The target is a chorismate mutase domain-containing protein: MRLDEIQSKTPVSDITKDIAFDKSLYQKVIKIINKRIKLGDLGAGAAKRSVIKRWKTGDRIAQGYNADLSKINLSISDVLK

The starting antibody Fv, with VH and VL each numbered sequentially, is: VH: QVQLVQSGAEVKKPGSSVKVSCKASGGTKSTDSFSWVRQAPGQGLEWMGWIRLRDGNTNYAQKFQGRVIITADESSNTAYMELNSLKSEDTAVYYCAKIVWIDDDDDDDDDLEAEIIWGQGTMVTVSS VL: DIVLTQTPLSLPVSLGDQASISCRSSQSLLYDDPLGALHWYLQKPGQSPKLLIYKISNRASGVPDRFSGSGSGTDFTLKISRVEAEDLGVYFCSQLGYDLILTFGAGTKLELK

Predicted complex (target, then binder):
């Protein structure tokens, strides 16, 4: 199920529960954080470290990645736009 | 071929300030950053801070916070480092270094890379 | 903050010797924090640092094949298979963090016995 399909059927607060967090989404998360690092956004480096750590320890729960992104005012919804 | 040319050597008294310039030639992108690094005689390299050319954002090493001011003039591709309240232990060669992002648009964002280009150094001597 | 610890701080050699320089990071450098991996610089007296090895093991342009780098995680090594007079100077390991902070080891002075 795509994120836009989830958003049409599920309350926004629940969106991360229905997302399969796979390698493709991980790569998109890293890519958007890299753009923030290049822009000099505060906290982007810390967010990248947290995301990499989750991935390397086998964490595939989207809510944690969404929390990491929220520290730099992003969400998984922003990654998929 | 980017080159960094720094201003000439300075002799300063304790308590004064110094402002070193670093001019880049060969083009500069707005995402580029200038770093300042110093090296006291016989000592290692010590990062002082950086500035992003695009927006003037700065980040200073805690040791220098409150004494260092890094600025940039985008129109002249020149960065400046000002160090205030100089002490004899501030005697060092001051280097600028330019961080240039390698625009590699591949799928592996773990490969975020930057090239570092160094200036020739500026000797600042603080003596009474 | 990442700390890079170099050993030895002084390495006396004869020309033709093999030399080995160690750099240890306080945190893993492979997949966690720094832009790229560990780099090595050579600084000769009165000169700015010059890039020697980037990303652990890649020789910069014009660097002879007697220089090699290796390592992973927290432990990194620079080797010179046969030291020549032009190799004398101070070697620094370095990394560039995602916060664009440059970190350096204290340096290893490669010098004649």
């Amino acid at each position: 199920m795509r994120l836009d399909e989830i958003q049409s059927k599920t309350p926004v607060s629940d969106i991360t529960k229905d997302i399969a967090f796979d390698k493709s989404l991980y790569q998109k998360v890293i890519k958007i954080i890299n753009k923030r690092i290049k822009l000099g956004d505060l906290g982007a480096g810390a967010a990248k470290r947290s995301v990499i750590k989750r991935w390397k320890t086998g964490d595939r729960i989207a809510q944690g990645y969404n929390a990491d992104l929220s520290k730099i005012n992003l969400s998984i919804s922003d990654v998929l736009k | 071929q980017v080159q960094l040319v720094q201003s000439g050597a300075e002799v300063k008294k304790p308590g004064s300030s110094v402002k070193v310039s670093c001019k880049a030639s060969g083009g500069t992108k707005s995402t580029d950053s200038f770093s300042w690094v110093r090296q006291a005689p016989g000592q290692g390299l010590e990062w002082m801070g950086w500035i992003r050319l695009r927006d003037g954002n700065t980040n200073y090493a805690q040791k220098f916070q409150g004494r260092v001011i890094i600025t940039a003039d985008e129109s002249s591709n020149t960065a400046y480092m000002e160090l205030n309240s100089l002490k004899s232990e501030d005697t060092a060669v001051y280097y600028c270094a330019k961080i240039v992002w390698i625009d590699d648009d591949d799928d592996d964002d773990d490969d975020l890379e930057a090239e570092i280009i160094w200036g020739q150094g500026t000797m600042v001597t603080v003596s009474s | 903050d990442i700390v890079l610890t170099q050993t030895p701080l002084s390495l006396p050699v004869s020309l033709g010797d093999q030399a080995s320089i160690s750099c240890r990071s306080s945190q893993s450098l492979l997949y966690d924090d720094p832009l790229g991996a560990l780099h090595w610089y050579l600084q000769k007296p009165g000169q700015s640092p010059k890039l020697l090895i980037y990303k652990i093991s890649n020789r910069a342009s014009g660097v002879p094949d007697r220089f090699s780098g290796s390592g992973s995680g927290t432990d990194f090594t620079l080797k010179i298979s046969r030291v020549e007079a032009e190799d004398l100077g101070v070697y620094f390991c370095s990394q560039l963090g995602y916060d664009l902070i440059l970190t350096f080891g204290a340096g290893t002075k490669l010098e004649l016995k």

All structures and mutation effects here are computed predictions, not measurements.

## Design 1: VL 31

We begin with Y to F at VL position 31, removing a hydroxyl. The starting Fv, our first parent, has no reliable placement on the target, so its contacts are unknown. The variant shows essentially unchanged predicted binding and also lacks a reliable placement.

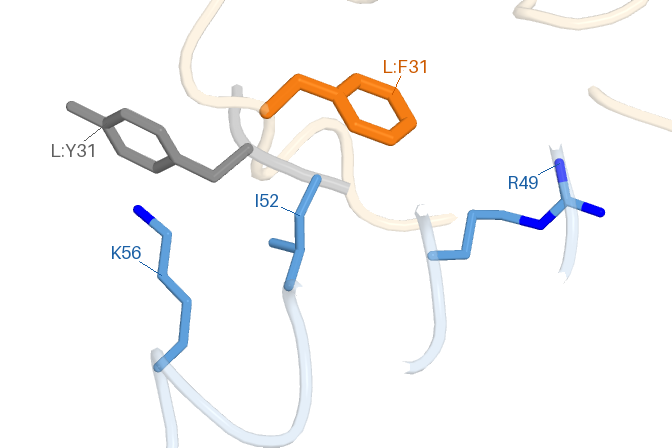
VL Y31F with target R49, I52 and K56 (old side chain gray, new orange, target blue). Only one of the repeated predictions is pictured each time, with dashes for its possible hydrogen bonds; a bond that most other predictions lack is treated as absent in the text.

## Design 2: VH 110 and 112

VH takes D to T at position 110 and L to A at position 112, neither with known contacts. The predicted effect on binding is about neutral. The pose stays uncertain, and the parent stands.

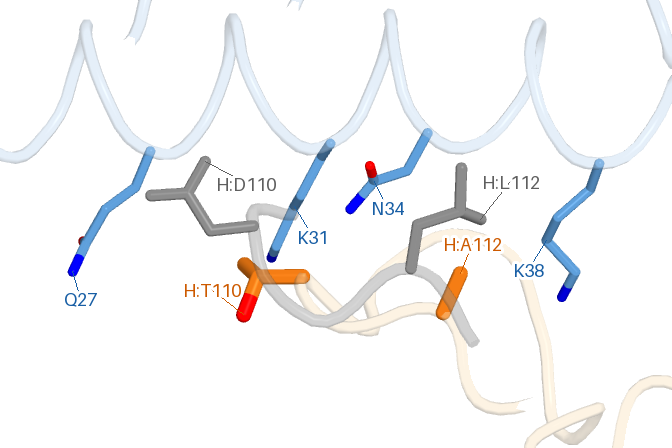
VH D110T and L112A with target Q27, K31, N34 and K38, the parent overlaid on the new pose.

## Design 3: VH 31 and 110

Here VH takes T to Q at position 31 and D to Y at position 110, again without known contacts. Neither parent nor variant is clearly the better predicted binder. VH Q31 grazes target K38, while VH Y110 rests against target I30 and makes a backbone hydrogen bond with K48. These contacts bring no evident gain, so the parent stays.

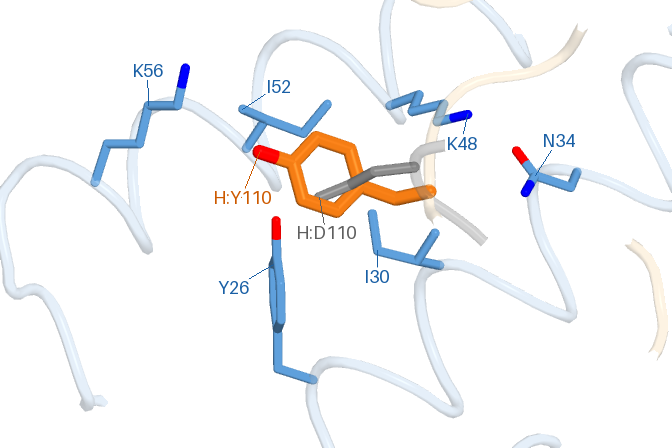
VH D110Y with target Y26, I30, N34, K48, I52 and K56.

## Design 4: VL 31

Y to D at VL position 31 puts an acid in place of a ring with no known partner. In the modelled complex, the variant binds about as favorably as the parent. Its placement is unresolved, and it is set aside.

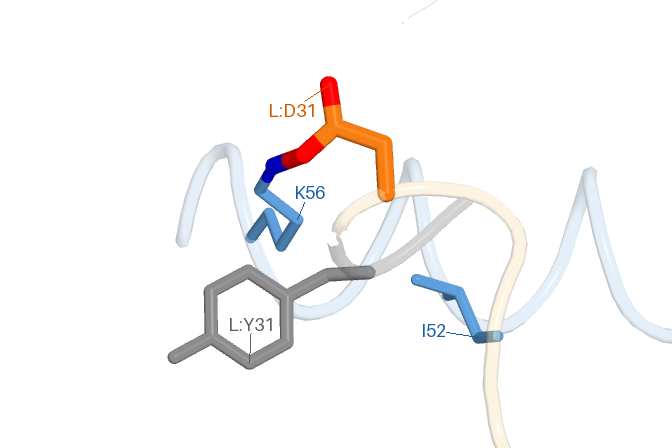
VL Y31D with target I52 and K56.

## Design 5: VL 32

D to Y at VL position 32 makes the opposite exchange next door, where contacts are also unknown. Predicted affinity stays near the parent's. No trustworthy pose emerges, and the mutation is dropped.

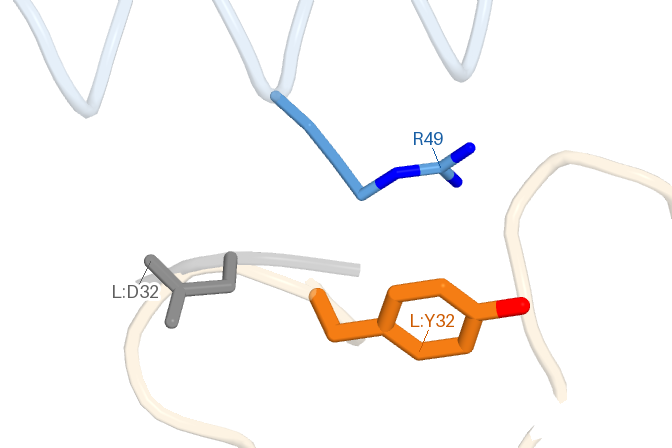
VL D32Y with target R49, the parent overlaid on the new pose.

## Design 6: VL 32

D to G at VL position 32 removes that side chain altogether. The variant shows roughly unchanged predicted binding. There is still no dependable interface to interpret, and the starting Fv remains the parent.

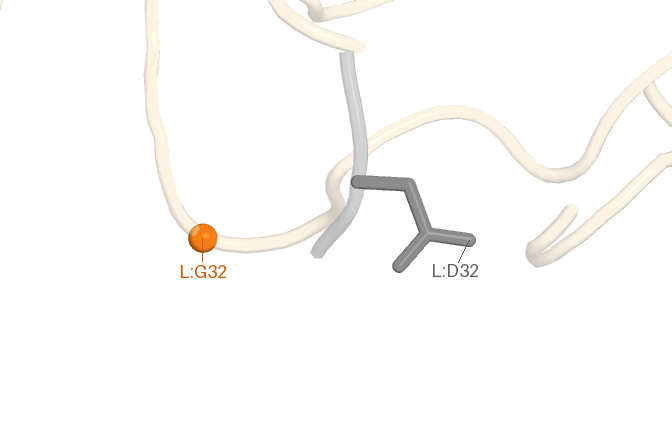
VL D32G, the parent overlaid on the new pose, with no target residue close enough to draw.

## Design 7: VH 52

R to H at VH position 52 replaces a CDR-H2 arginine with no established contacts. The predicted effect on binding is strongly favorable, and this design becomes the parent. VH H52 hydrogen-bonds to the backbone of target K38 and G40 and lies against L39 and G40. Its compact, largely neutral ring probably suits this junction of helix and loop better than a long cation near the target's lysines.

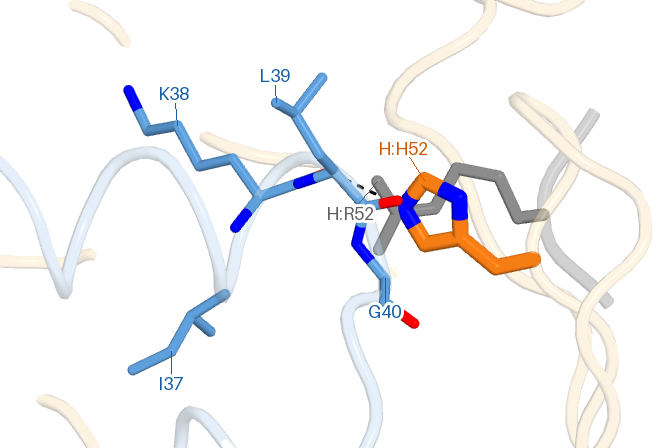
VH R52H with target I37, K38, L39 and G40.

## Design 8: VL 32

D to S at VL position 32 removes an acid that now forms a salt bridge with target K56. Of the two, the better predicted binder is the parent, which stays. VL S32 finds no lasting partner, and VH D109 loses a backbone hydrogen bond with target N34. New packing by VL Y31 and Y98 apparently cannot offset these losses.

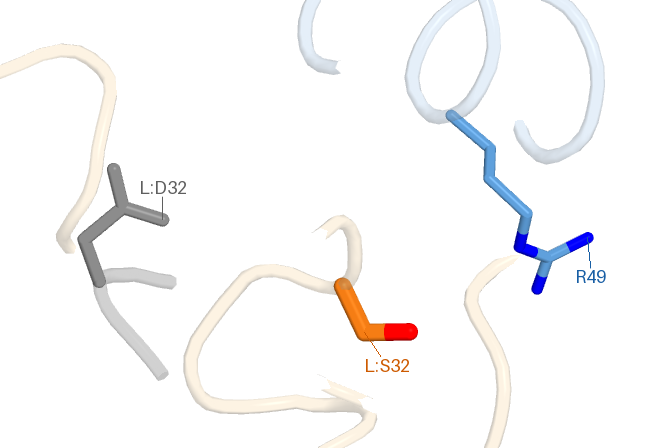
VL D32S with target R49, the parent overlaid on the new pose.

## Design 9: VL 36

G to L at VL position 36 enlarges a CDR-L1 residue with no persistent target contact. In the modelled complex, the variant binds more favorably than the parent and replaces it. The leucine makes no persistent contact either. Elsewhere, VL Y98 trades target I52 for I37, and VH N57 loses its hydrogen bond to the target G40 backbone. These shifts do not clearly explain the gain; leucine may restrain the loop.

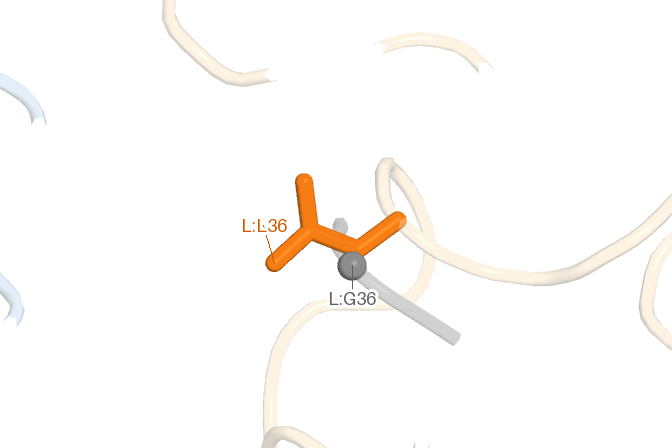
VL G36L, with no target residue close enough to draw.

## Design 10: VH 52 and VL 98

We combine H to Y at VH position 52 with Y to F at VL position 98. In this parent, the histidine bonds to the target K38 backbone and touches L39, while the tyrosine contacts target I37, G45, K48 and R49. Predicted affinity falls far below the parent's, and both mutations are dropped. VH Y52 keeps the backbone bond, and VL F98 exchanges target I37 for I52. Either the larger ring or the missing hydroxyl could be responsible.

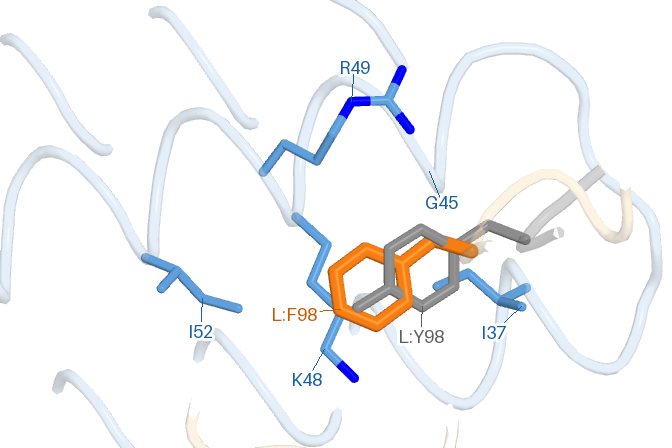
VL Y98F with target I37, G45, K48, R49 and I52.

## Design 11: VL 98

Y to L at VL position 98 changes that same tyrosine alone. The variant shows poorer predicted binding and is discarded. VL L98 keeps target G45 and K48 but loses I37 and R49, although VH N57 regains its bond to target G40. Leucine seems too small to span both helical segments.

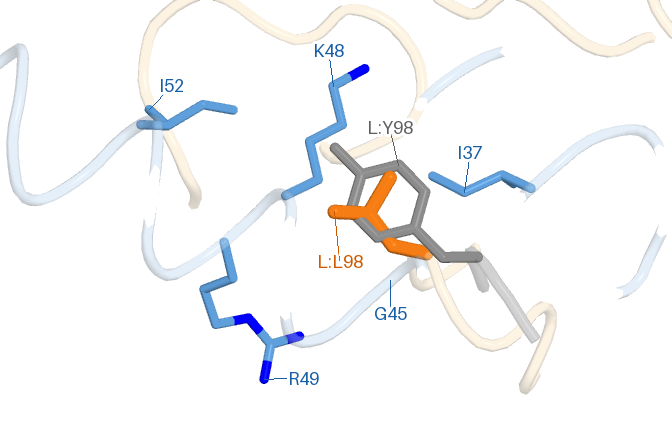
VL Y98L with target I37, G45, K48, R49 and I52.

## Design 12: VH 30 and VL 33

S to E at VH position 30 accompanies D to N at VL position 33. The serine has no stable contact, while the aspartate forms a salt bridge with target K48. The predicted effect is strongly detrimental, so the parent stays. VH E30 only brushes target K35 and L39, VL N33 only brushes target R49, and VH W50 loses target L42. The broken salt bridge is a plausible cause, though it is not tested alone.

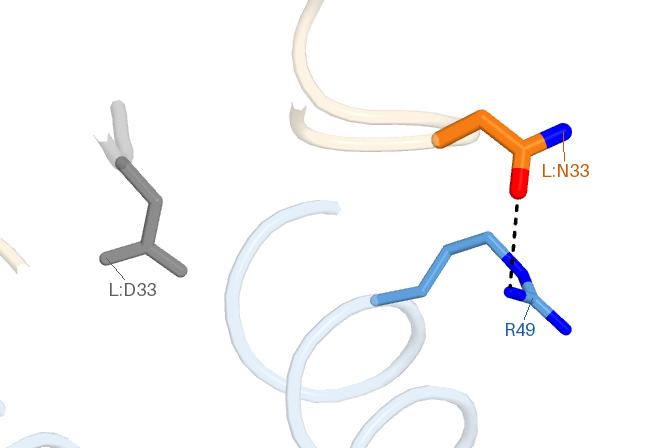
VL D33N with target R49, the parent overlaid on the new pose.

## Design 13: VH 52 and VL 37

H to R at VH position 52 comes with A to G at VL position 37. The histidine engages target K38 and L39; the alanine has no regular partner. The parent is by far the better predicted binder and is kept. VH R52 bonds to the target G40 backbone and forms a salt bridge with D41, while VL G37 remains unengaged. Losing histidine would fit design 7, but glycine's flexibility may contribute.

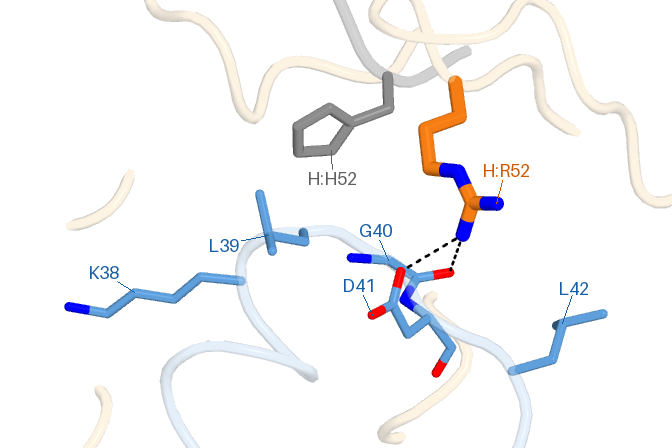
VH H52R with target K38, L39, G40, D41 and L42.

## Design 14: VH 101 and VL 99

We pair W to Y at VH position 101 with D to P at VL position 99. The tryptophan lies against target K38, and the aspartate grazes target L42. In the modelled complex, the variant binds far less favorably than the parent and is rejected. It has no reliable pose, so contacts cannot tell us whether the smaller ring or proline's rigidity matters more.

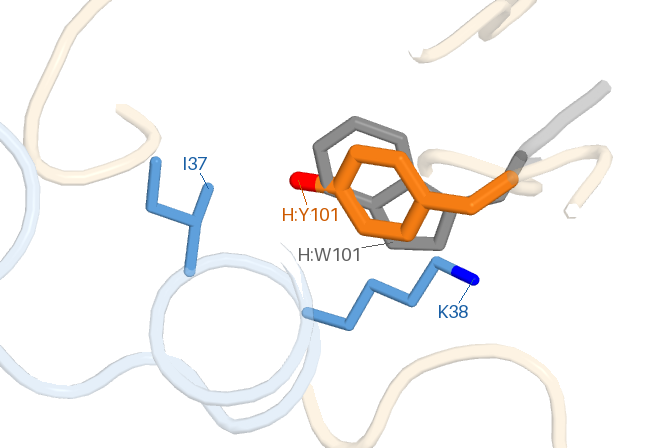
VH W101Y with target I37 and K38.

## Design 15: VL 99

D to Y at VL position 99 changes only the acid that grazes target L42. Predicted affinity is greatly diminished, and the parent stands. VL Y99 does pack against target L42, so contacts leave the loss unexplained. The aspartate may supply useful charge or support the shape of CDR-L3.

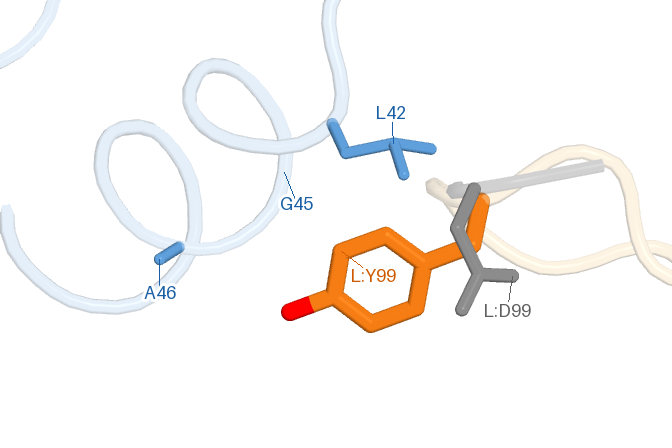
VL D99Y with target L42, G45 and A46.

## Design 16: VL 100

L to F at VL position 100 enlarges a residue with no consistent target contact. The variant shows much poorer predicted binding and is dropped. Its placement becomes uncertain, perhaps because the ring disturbs packing within the antibody.

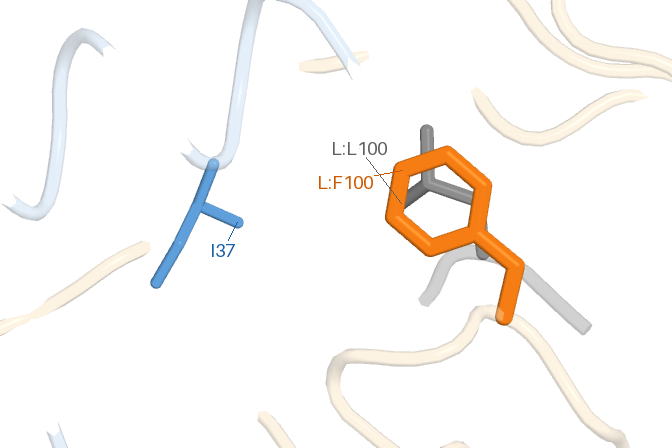
VL L100F with target I37.

## Design 17: VH 112

L to Q at VH position 112 replaces a leucine nestled against target N34, I37 and K38. The predicted effect is highly detrimental, and the parent remains. VH Q112 retains only target N34, with which VH D110 loses a backbone hydrogen bond. A polar amide probably matches the nonpolar isoleucine and lysine stem poorly.

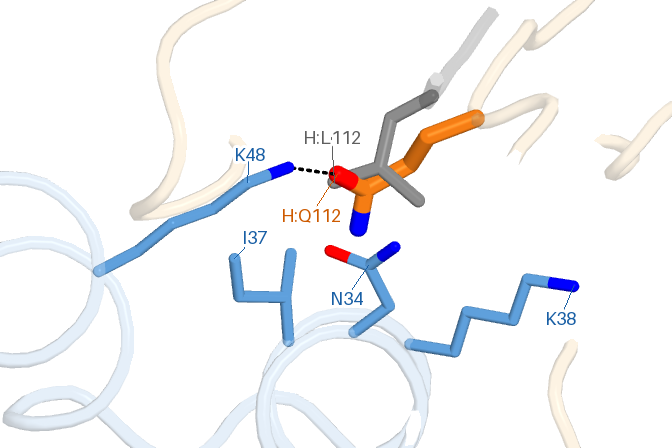
VH L112Q with target N34, I37, K38 and K48.

## Design 18: VH 30 and VL 31

S to E at VH position 30 joins Y to D at VL position 31; neither old residue holds a target contact. Of the two, the better predicted binder is the variant, and both mutations are kept. VH E30 forms a salt bridge with target K35, and VL D31 grazes target R49. VH H52 adds bonds to the target L39 and G40 backbone, while VH W50 loses target L42.

Extra negative charge likely suits this basic surface, but neither mutation earns sole credit. VH E30 also appears in the much poorer design 12, and VL D31 alone is neutral in the starting Fv.

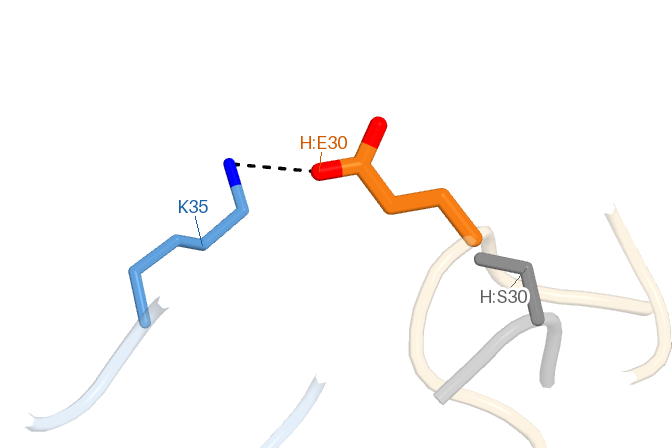
VH S30E with target K35.

## What the target favors

Design 18 is the best overall, carrying VH E30 and H52 with VL D31 and L36: VH: QVQLVQSGAEVKKPGSSVKVSCKASGGTKETDSFSWVRQAPGQGLEWMGWIHLRDGNTNYAQKFQGRVIITADESSNTAYMELNSLKSEDTAVYYCAKIVWIDDDDDDDDDLEAEIIWGQGTMVTVSS VL: DIVLTQTPLSLPVSLGDQASISCRSSQSLLDDDPLLALHWYLQKPGQSPKLLIYKISNRASGVPDRFSGSGSGTDFTLKISRVEAEDLGVYFCSQLGYDLILTFGAGTKLELK

It is predicted to bind far better than the starting Fv, with moderate confidence in its interface.

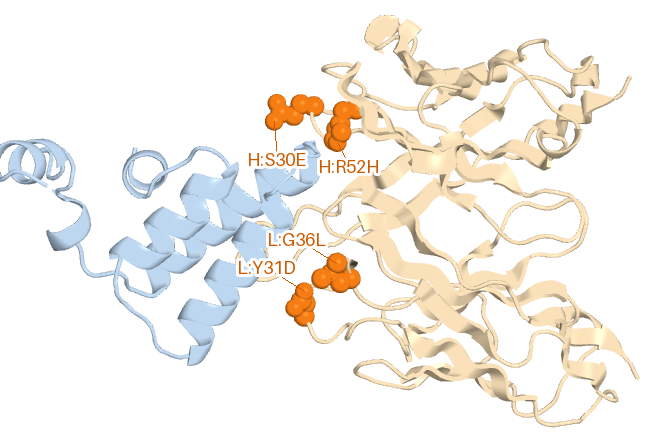
The final complex, target pale blue and binder pale orange, with side chains changed from the start as orange spheres.

The predictions favor a binder centered on target N34 to G40. Histidine at VH 52 hydrogen-bonds to the backbone there, with VH T31 and W50 packing nearby. Nonpolar leucine at VH 112 and tryptophan at VH 101 cover the helix around target K38, while a large aromatic, tyrosine at VL 98, spans from target I37 to G45, K48 and R49.

Around this core they favor acids facing lysines: VH E30 with target K35, VH D103 with K38, VL D33 with K48 and VL D32 with K56. Leucine at VL 36 is preferred to glycine, apparently for indirect reasons.

The predictions disfavor removing the VL salt bridges, making VH 112 polar, shrinking VL 98, or putting aromatic bulk at VL 99 or 100. Arginine at VH 52 is also disfavored, while tyrosine at VH 52 or 101 is suspect only on the evidence of paired mutations.